Editing an antibody Fv against a YrhB domain-containing protein

The surface this antibody Fv covers on its target, a YrhB domain-containing protein from Alphaproteobacteria, is mostly loop. Two stretches rich in small residues offer exposed backbone for hydrogen bonds, with strand and helix residues nearby.

Target sequence: MLTQDDAVALAKQHVFRLDPDFVVYAEPIVSGDFGWVFGYESNEFLRTENSGDMLAGNAPLLVERQTGAIHTLGTASPVEFYVENYLRTGDPHSSDCD

Starting design: VH: QVQLQQSGAEVKKPGESLKISCKGSGYTFTNFNIGWVRQMPGKGLEWMGIIDPKESDIRYSPSFQGQVTISADKSISTAYMQWSSLKASDTAMYYCARVPFYVTLKGYYGGTYYLDIWGQGTMVTVSS VL: DIQMTQSPSTLSASVGDRVTITCRASQSIYNALAWYQQKPGKAPKLLIYQASTLQSGVPSRFSGSESGTEFTLTISSLQPDDFATYYCQQSYGGTITFGQGTKLEIK

Predicted complex (target, then binder):
């Protein structure tokens, strides 16, 4: 059982391995019994506020409450779509019809 | 220079198959989605669908679900649209566009989509 | 389904005029709206995203605003290069819908 602070720390470690300049928004996009979904951004954009410095392709991260496992969502659909797939199948990217 | 280069114009007959391409350059291809837009002669813009080339996720507009196939080959920074059997009503200009994804925490869940860089278009003419 | 009603369909104006083009959404879409410019034979070009944020390289005479479900594109002083067709586009809730377009013509 993770706390939100635990989940944020795991997400920070994850994005740091992608790039040391990446930062996680501490407030989740959505949360529930499953865990949390966090967005992240480059520190460069947060500093400059220049739209050219914004990350793109920075799909949100789902952190499981029970295990701390991290799933990278996608950017082709809303966050809700990936969370619903995760809740239904355990895989945010499930292609099965429901 | 960020660029989307589309394959050349096509003249086809009904029932023929077609695959058109959209090659991205000057940016990291897998960091952005590719969206597709149809414009029939003299008409407005119609959304067709989107692909996340990093995760291979595809989402079609309901009007185009089952009508076309969207795909990508990230090893060559290229997205595709494909018809198995063209109809005369498929005559149109087809644009690909780069689609950034931005997370927002204000007032709604998920992100917003907008088309920041457009390909030059591929004219597809389907006639007997 | 979210419908975007764009008005007017055609607008005649002179160089130097202040021009407004309106899109109304059938429900709240928050700031998930973009504006595009398209000239004949050319691909559309992004002008504004997130309702009011100007895309890099777009002249400052273009601006966007929102009030409830009504979104406005304003050109403060029309230039010869601005005669084109303009489209709004929403992206709320995982759907994408374009308005039907506004053709801006020389008076």
């Amino acid at each position: 059982m993770l706390t939100q602070d635990d989940a944020v720390a795991l997400a920070k470690q994850h994005v740091f391995r992608l790039d040391p300049d990446f930062v996680v928004y501490a407030e989740p996009i959505v949360s529930g019994d499953f865990g949390w979904v966090f967005g992240y951004e480059s520190n460069e954009f947060l500093r400059t506020e220049n739209s050219g410095d914004m990350l793109a392709g920075n799909a949100p991260l789902l952190v499981e409450r029970q295990t701390g496992a991290i799933h990278t969502l996608g950017t082709a659909s809303p966050v809700e779509f990936y969370v619903e797939n995760y809740l239904r199948t355990g895989d945010p990217h499930s292609s099965d019809c429901d | 220079q960020v660029q989307l280069q589309q394959s050349g114009a096509e003249v086809k007959k009904p029932g023929e198959s077609l695959k058109i391409s959209c090659k991205g350059s000057g940016y990291t291809f897998t960091n952005f989605n590719i969206g597709w837009v149809r414009q029939m002669p003299g008409k407005g813009l119609e959304w067709m669908g989107i692909i996340d080339p990093k995760e291979s996720d595809i989402r079609y507009s309901p009007s185009f679900q089952g009508q076309v196939t969207i795909s990508a080959d990230k090893s060559i920074s290229t997205a595709y649209m494909q018809w198995s059997s063209l109809k005369a009503s498929d005559t149109a200009m087809y644009y690909c566009a780069r689609v950034p994804f931005y997370v927002t925490l204000k007032g709604y869940y998920g992100g917003t989509y907008y088309l920041d860089i457009w390909g030059q278009g591929t004219m597809v003419t389907v006639s007997s | 389904d979210i419908q975007m009603t764009q008005s007017p369909s055609t607008l005649s104006a002179s160089v130097g005029d202040r021009v407004t083009i309106t899109c109304r959404a059938s429900q709240s879409i928050y700031n998930a709206l973009a504006w595009y410019q398209q000239k004949p034979g050319k691909a559309p070009k992004l002008l504004i995203y997130q309702a009011s944020t100007l895309q890099s390289g777009v002249p400052s005479r273009f601006s966007g605003s929102e009030s409830g479900t009504e979104f406005t594109l304003t050109i403060s002083s029309l230039q010869p290069d601005d005669f084109a067709t303009y489209y709004c586009q929403q992206s709320y809730g995982g759907t994408i819908t374009f308005g039907q377009g506004t053709k801006l013509e020389i008076k």

All structures and binding outcomes here are computed predictions, and experiments might show something different. HC and LC mark the binder's heavy and light chains, each numbered sequentially. Every step is made on the best design so far and compared with it, and only improvements carry forward.

Step 1. HC D57L looks like a step backward for predicted binding. In CDR-H2, HC D57 hydrogen-bonds to target Y82 and H93 and rests against the Y82 ring. Leucine is similar in size but cannot make those bonds, which may be why the variant has no reliable pose.

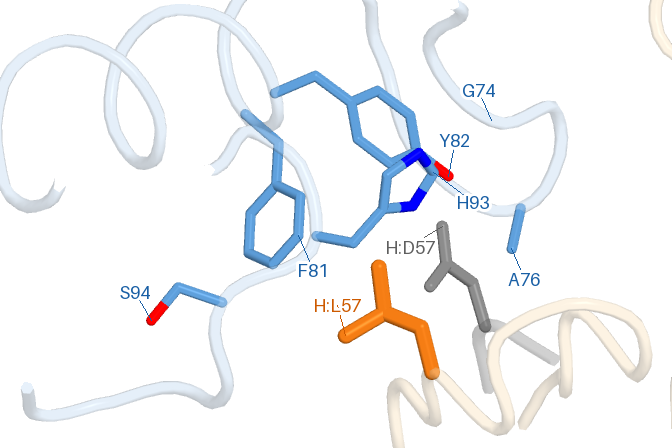
HC D57L near target Y82 and H93, with the old side chain gray, the new one orange and target residues blue. In every panel, a dashed line is a polar contact in that particular model; the text goes by what most predictions agree on, which may be fewer bonds.

Step 2. Here's what HC F101P + HC V103T does to this binder: it lowers predicted affinity. In CDR-H3, HC F101 lies against target P60 and T75, and HC V103 against target I29. Losing a ring and adding a hydroxyl plausibly erodes this largely nonpolar packing, but the new pose is uncertain and neither edit is isolated.

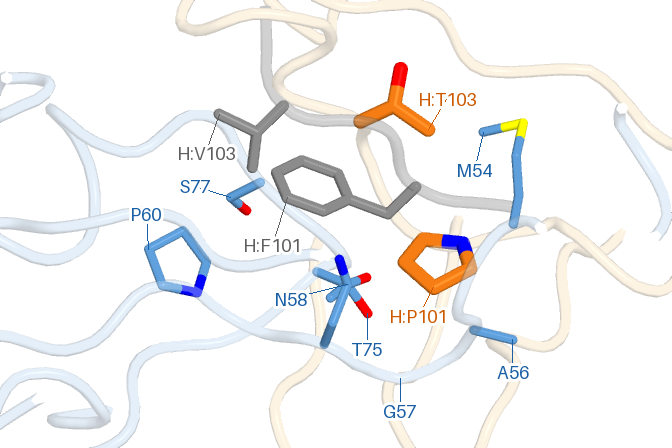
HC F101P + HC V103T near target G57, P60 and T75.

Step 3. When HC D57Y + HC L105N is introduced, the modelled complex is weaker. The pair removes the carboxylate bonded to target Y82 and H93 and puts a polar amide where leucine meets target Y25 and I29. Either could hurt, and no dependable pose tells them apart.

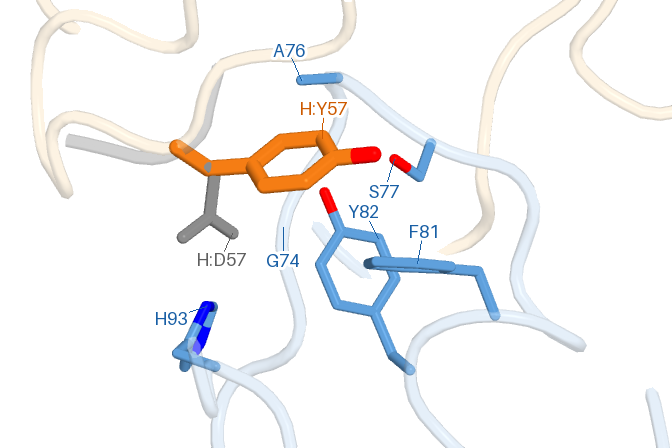
HC D57Y, laid onto the earlier design's pose, near target Y82 and H93.

Step 4. The HC F101L mutant looks like a setback in the predictions. Its placement is unsure, but since leucine is still hydrophobic, the size or flatness of the phenylalanine ring probably matters against target P60 and T75.

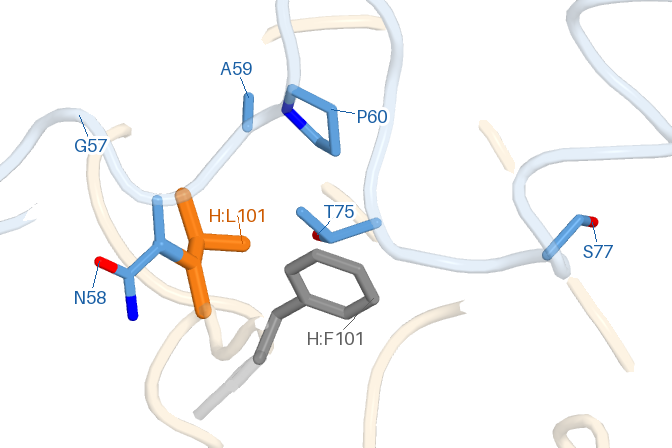
HC F101L near target N58, P60 and T75.

Step 5. HC D52P lowers computed affinity. The aspartate hydrogen-bonds to both the backbone and side chain of target T75. Proline cannot replace those bonds and may distort CDR-H2, though the variant's structure is too uncertain to confirm this.

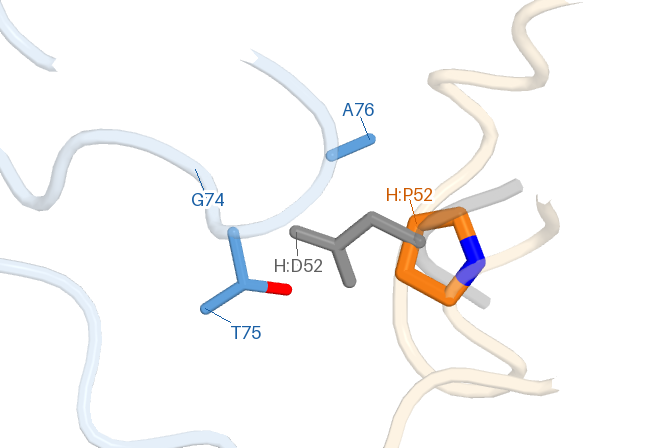
HC D52P near target G74, T75 and A76.

Step 6. With HC E55Y, the predicted complex is tighter, and the edit carries forward. Both residues lean on target H93 from CDR-H2, so the contacts alone do not explain the gain. An aromatic ring may suit the histidine better, and shedding a negative charge may help against an acidic target.

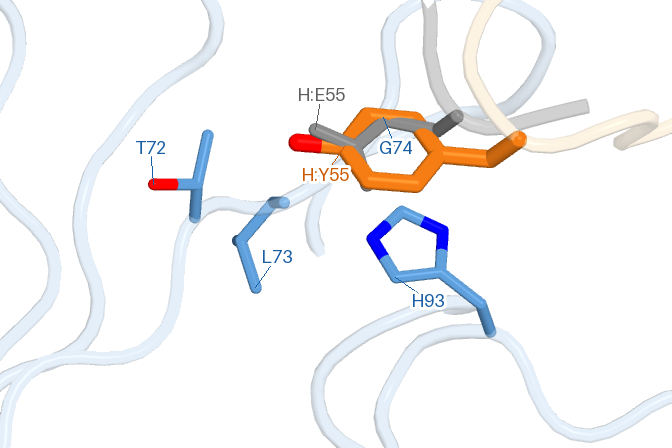
HC E55Y near target G74 and H93.

Step 7. Honestly, HC N33L + HC L105E looks like a large step backward in predicted binding. CDR-H1 loses the amide that hydrogen-bonds to the backbone and hydroxyl of target T75, while a charge replaces the leucine touching target Y25. No trustworthy pose emerges, and either edit could be responsible.

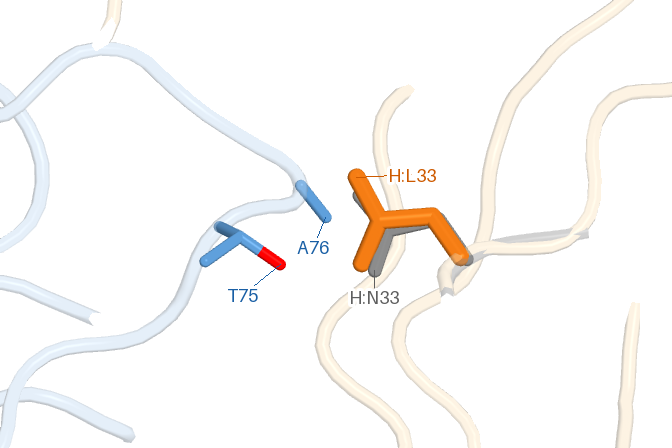
HC N33L, laid onto the earlier design's pose, near target T75 and A76.

Step 8. Here's what HC D57T + HC Y102G does: it sharply lowers predicted affinity. Threonine may fail to reproduce the aspartate's bonds to target Y82 and H93. Glycine removes the ring covering target M54 and may loosen CDR-H3. How this variant would sit is unresolved.

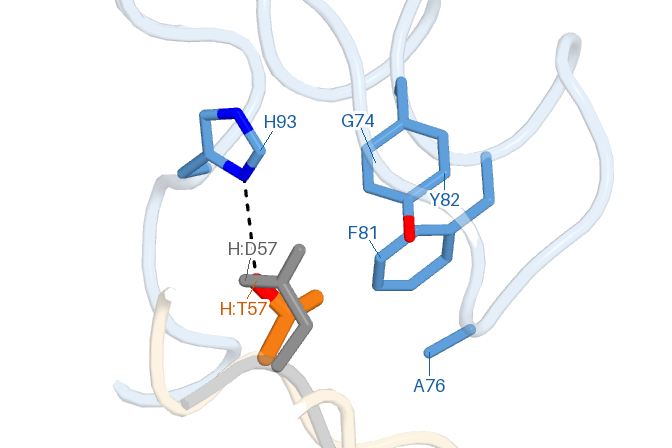
HC D57T near target F81, Y82 and H93.

Step 9. When HC I50P + HC Y102W is introduced, the modelled complex is far weaker. Beforehand, HC I50 touches target A76 and HC Y102 touches target M54; afterward, the binder cannot be placed reliably. Proline may disturb the base of CDR-H2, or tryptophan may be too bulky.

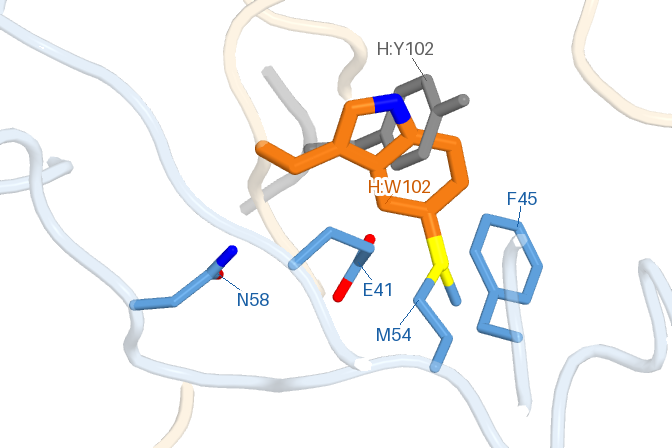
HC Y102W near target F45, M54 and N58.

Step 10. The HC N33G + HC Y55R mutant looks like a major loss in computed binding. It gives up both the amide bonded to target T75 and the ring against target H93, leaving no convincing pose. Both replacements of HC N33 accompany large losses, which suggests it matters, although each comes with a second edit.

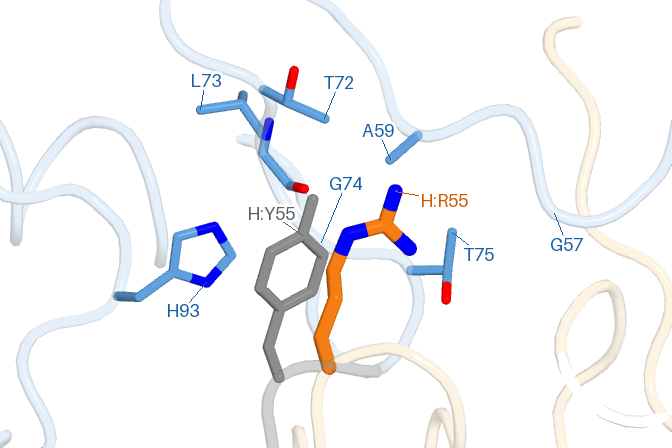
HC Y55R near target G74, T75 and H93.

Step 11. HC V103L greatly raises predicted affinity and joins HC E55Y in the best design so far. Valine touches target I29 and P60, whereas leucine reaches target Y25 and G39. Glycine has no side chain, so the longer leucine plausibly fills space above that strand. Contacts also appear between HC Y55 and target G74, and between HC F101 and target G57 and N58, suggesting a closer overall fit.

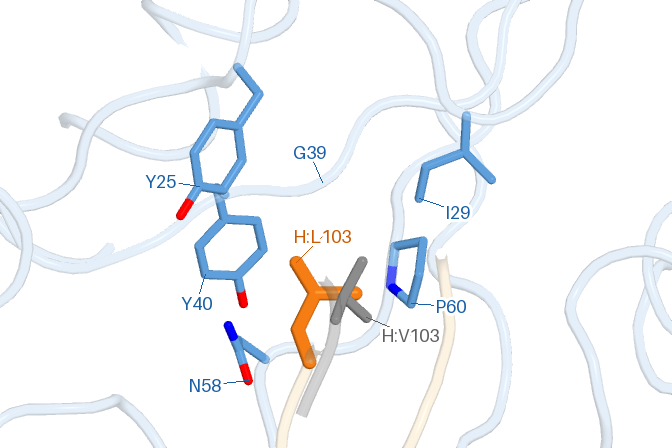
HC V103L near target Y25, I29, G39 and P60.

Step 12. With HC R59V + LC T53Y, the complex is predicted to be weaker. HC R59 hydrogen-bonds to the backbone of target A76 and lies along target S77; valine only touches A76. In CDR-L2, tyrosine keeps threonine's contact with target S51 but loses its hydrogen bond. The bond from LC Q50 to that serine also goes, as does the HC Y55 contact with target G74. These losses apparently outweigh a new HC F32 contact with target A56 and an HC Y113 bond to the target S77 backbone.

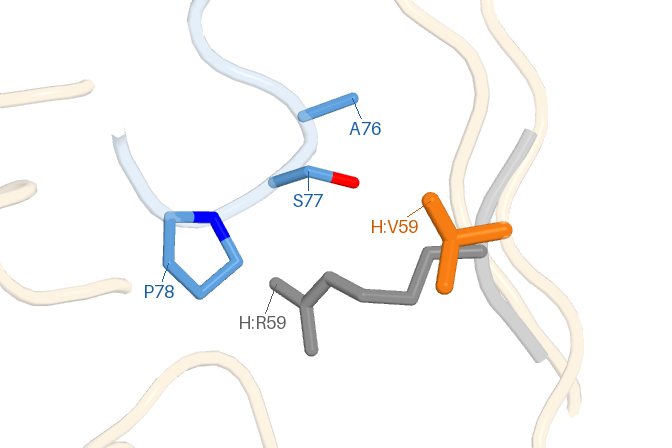
HC R59V near target A76, S77 and P78.

Step 13. Honestly, HC R59Y looks like a big step backward for modelled binding. Tyrosine rests on target S77 and P78 but lacks arginine's bond to the target A76 backbone. HC F32 gains contact with target A56, yet HC D52 loses its bond to the target T75 backbone, LC Q50 its bond to target S51, and HC Y55 its contact with target G74. Arginine's long, hydrogen-donating side chain may help position the wider interface.

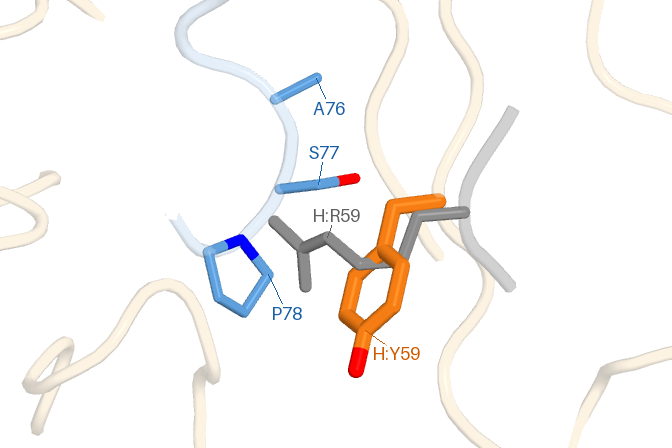
HC R59Y near target A76, S77 and P78.

Step 14. Here's what HC P100I + LC Q50W does: it raises predicted affinity, and both edits are kept. Tryptophan trades glutamine's hydrogen bond to target S51 for packing across target S51 and M54, the latter already a contact. HC I100, like the proline, only grazes target A56, but could alter the shape of CDR-H3. HC L103 gains a backbone hydrogen bond to target N58, while HC N33 and HC D52 lose their bonds to the target T75 backbone, and HC N33 its packing there. Neither edit can be credited alone.

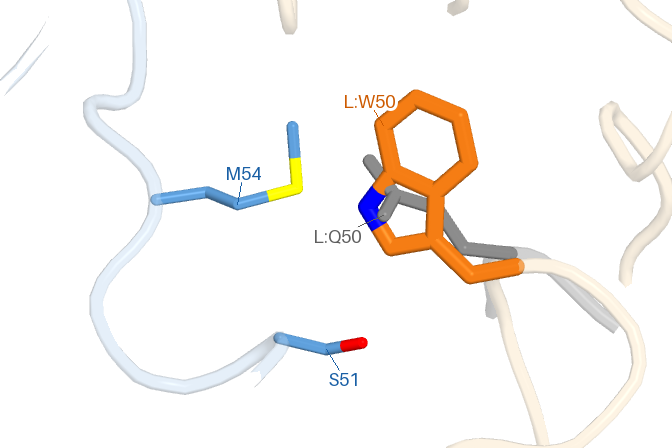
LC Q50W near target S51 and M54.

Step 15. When HC Y102E + HC L103R is introduced, the computed complex is far weaker. Tyrosine spans target M54, L55 and A56, while glutamate keeps only M54. Arginine loses leucine's contact with target G39 and the backbone bond to target N58, merely brushing its surroundings, including target E41. HC R59 picks up target P78, but HC F101 stops packing against target G57 and LC T53 loses its bond to target S51. Charge seems poorly suited to at least one of these positions.

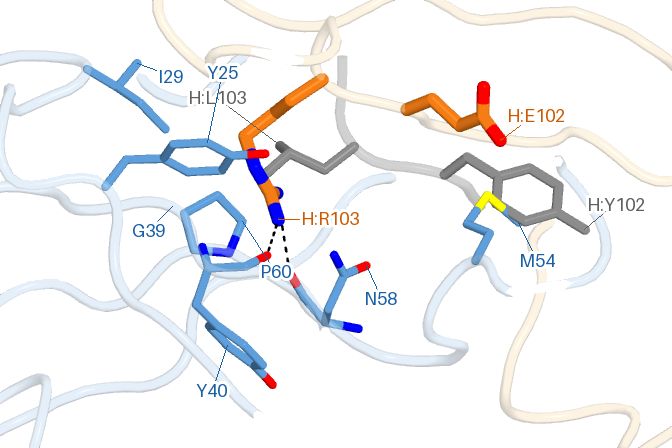
HC Y102E + HC L103R near target Y25, G39, M54 and N58.

The best design overall carries HC E55Y + HC P100I + HC V103L + LC Q50W and is predicted to bind far better than the start.

Final design: VH: QVQLQQSGAEVKKPGESLKISCKGSGYTFTNFNIGWVRQMPGKGLEWMGIIDPKYSDIRYSPSFQGQVTISADKSISTAYMQWSSLKASDTAMYYCARVIFYLTLKGYYGGTYYLDIWGQGTMVTVSS VL: DIQMTQSPSTLSASVGDRVTITCRASQSIYNALAWYQQKPGKAPKLLIYWASTLQSGVPSRFSGSESGTEFTLTISSLQPDDFATYYCQQSYGGTITFGQGTKLEIK

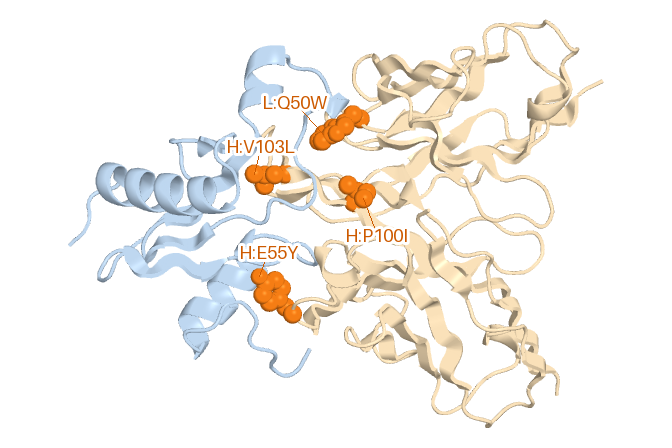
The whole final complex, with the target pale blue, the binder pale orange and side chains that differ from the start as orange spheres.

The predictions favor aromatic and hydrophobic side chains in CDR-H3: HC F101 against target G57 and T75, HC Y102 across target M54 to A56, and HC L103 over target G39, the clearest single gain. HC L105 and HC Y109 cover the target Y25 and I29 patch. Rings also suit HC 55 beside target H93 and, at least alongside HC I100, LC 50 over target S51 and M54.

Around that packing, they favor hydrogen-bonding side chains: HC N33 and HC Y113 at target T75, HC D57 at target Y82 and H93, HC R59 at the target A76 backbone, and LC T53 at target S51. They disfavor trading HC D57 or HC R59 for hydrophobic or aromatic residues, shrinking HC F101, and putting proline at HC 52. On the less direct evidence of paired edits, they also disfavor proline or glycine at other contact positions, and charged or small polar residues in the hydrophobic stretch of CDR-H3.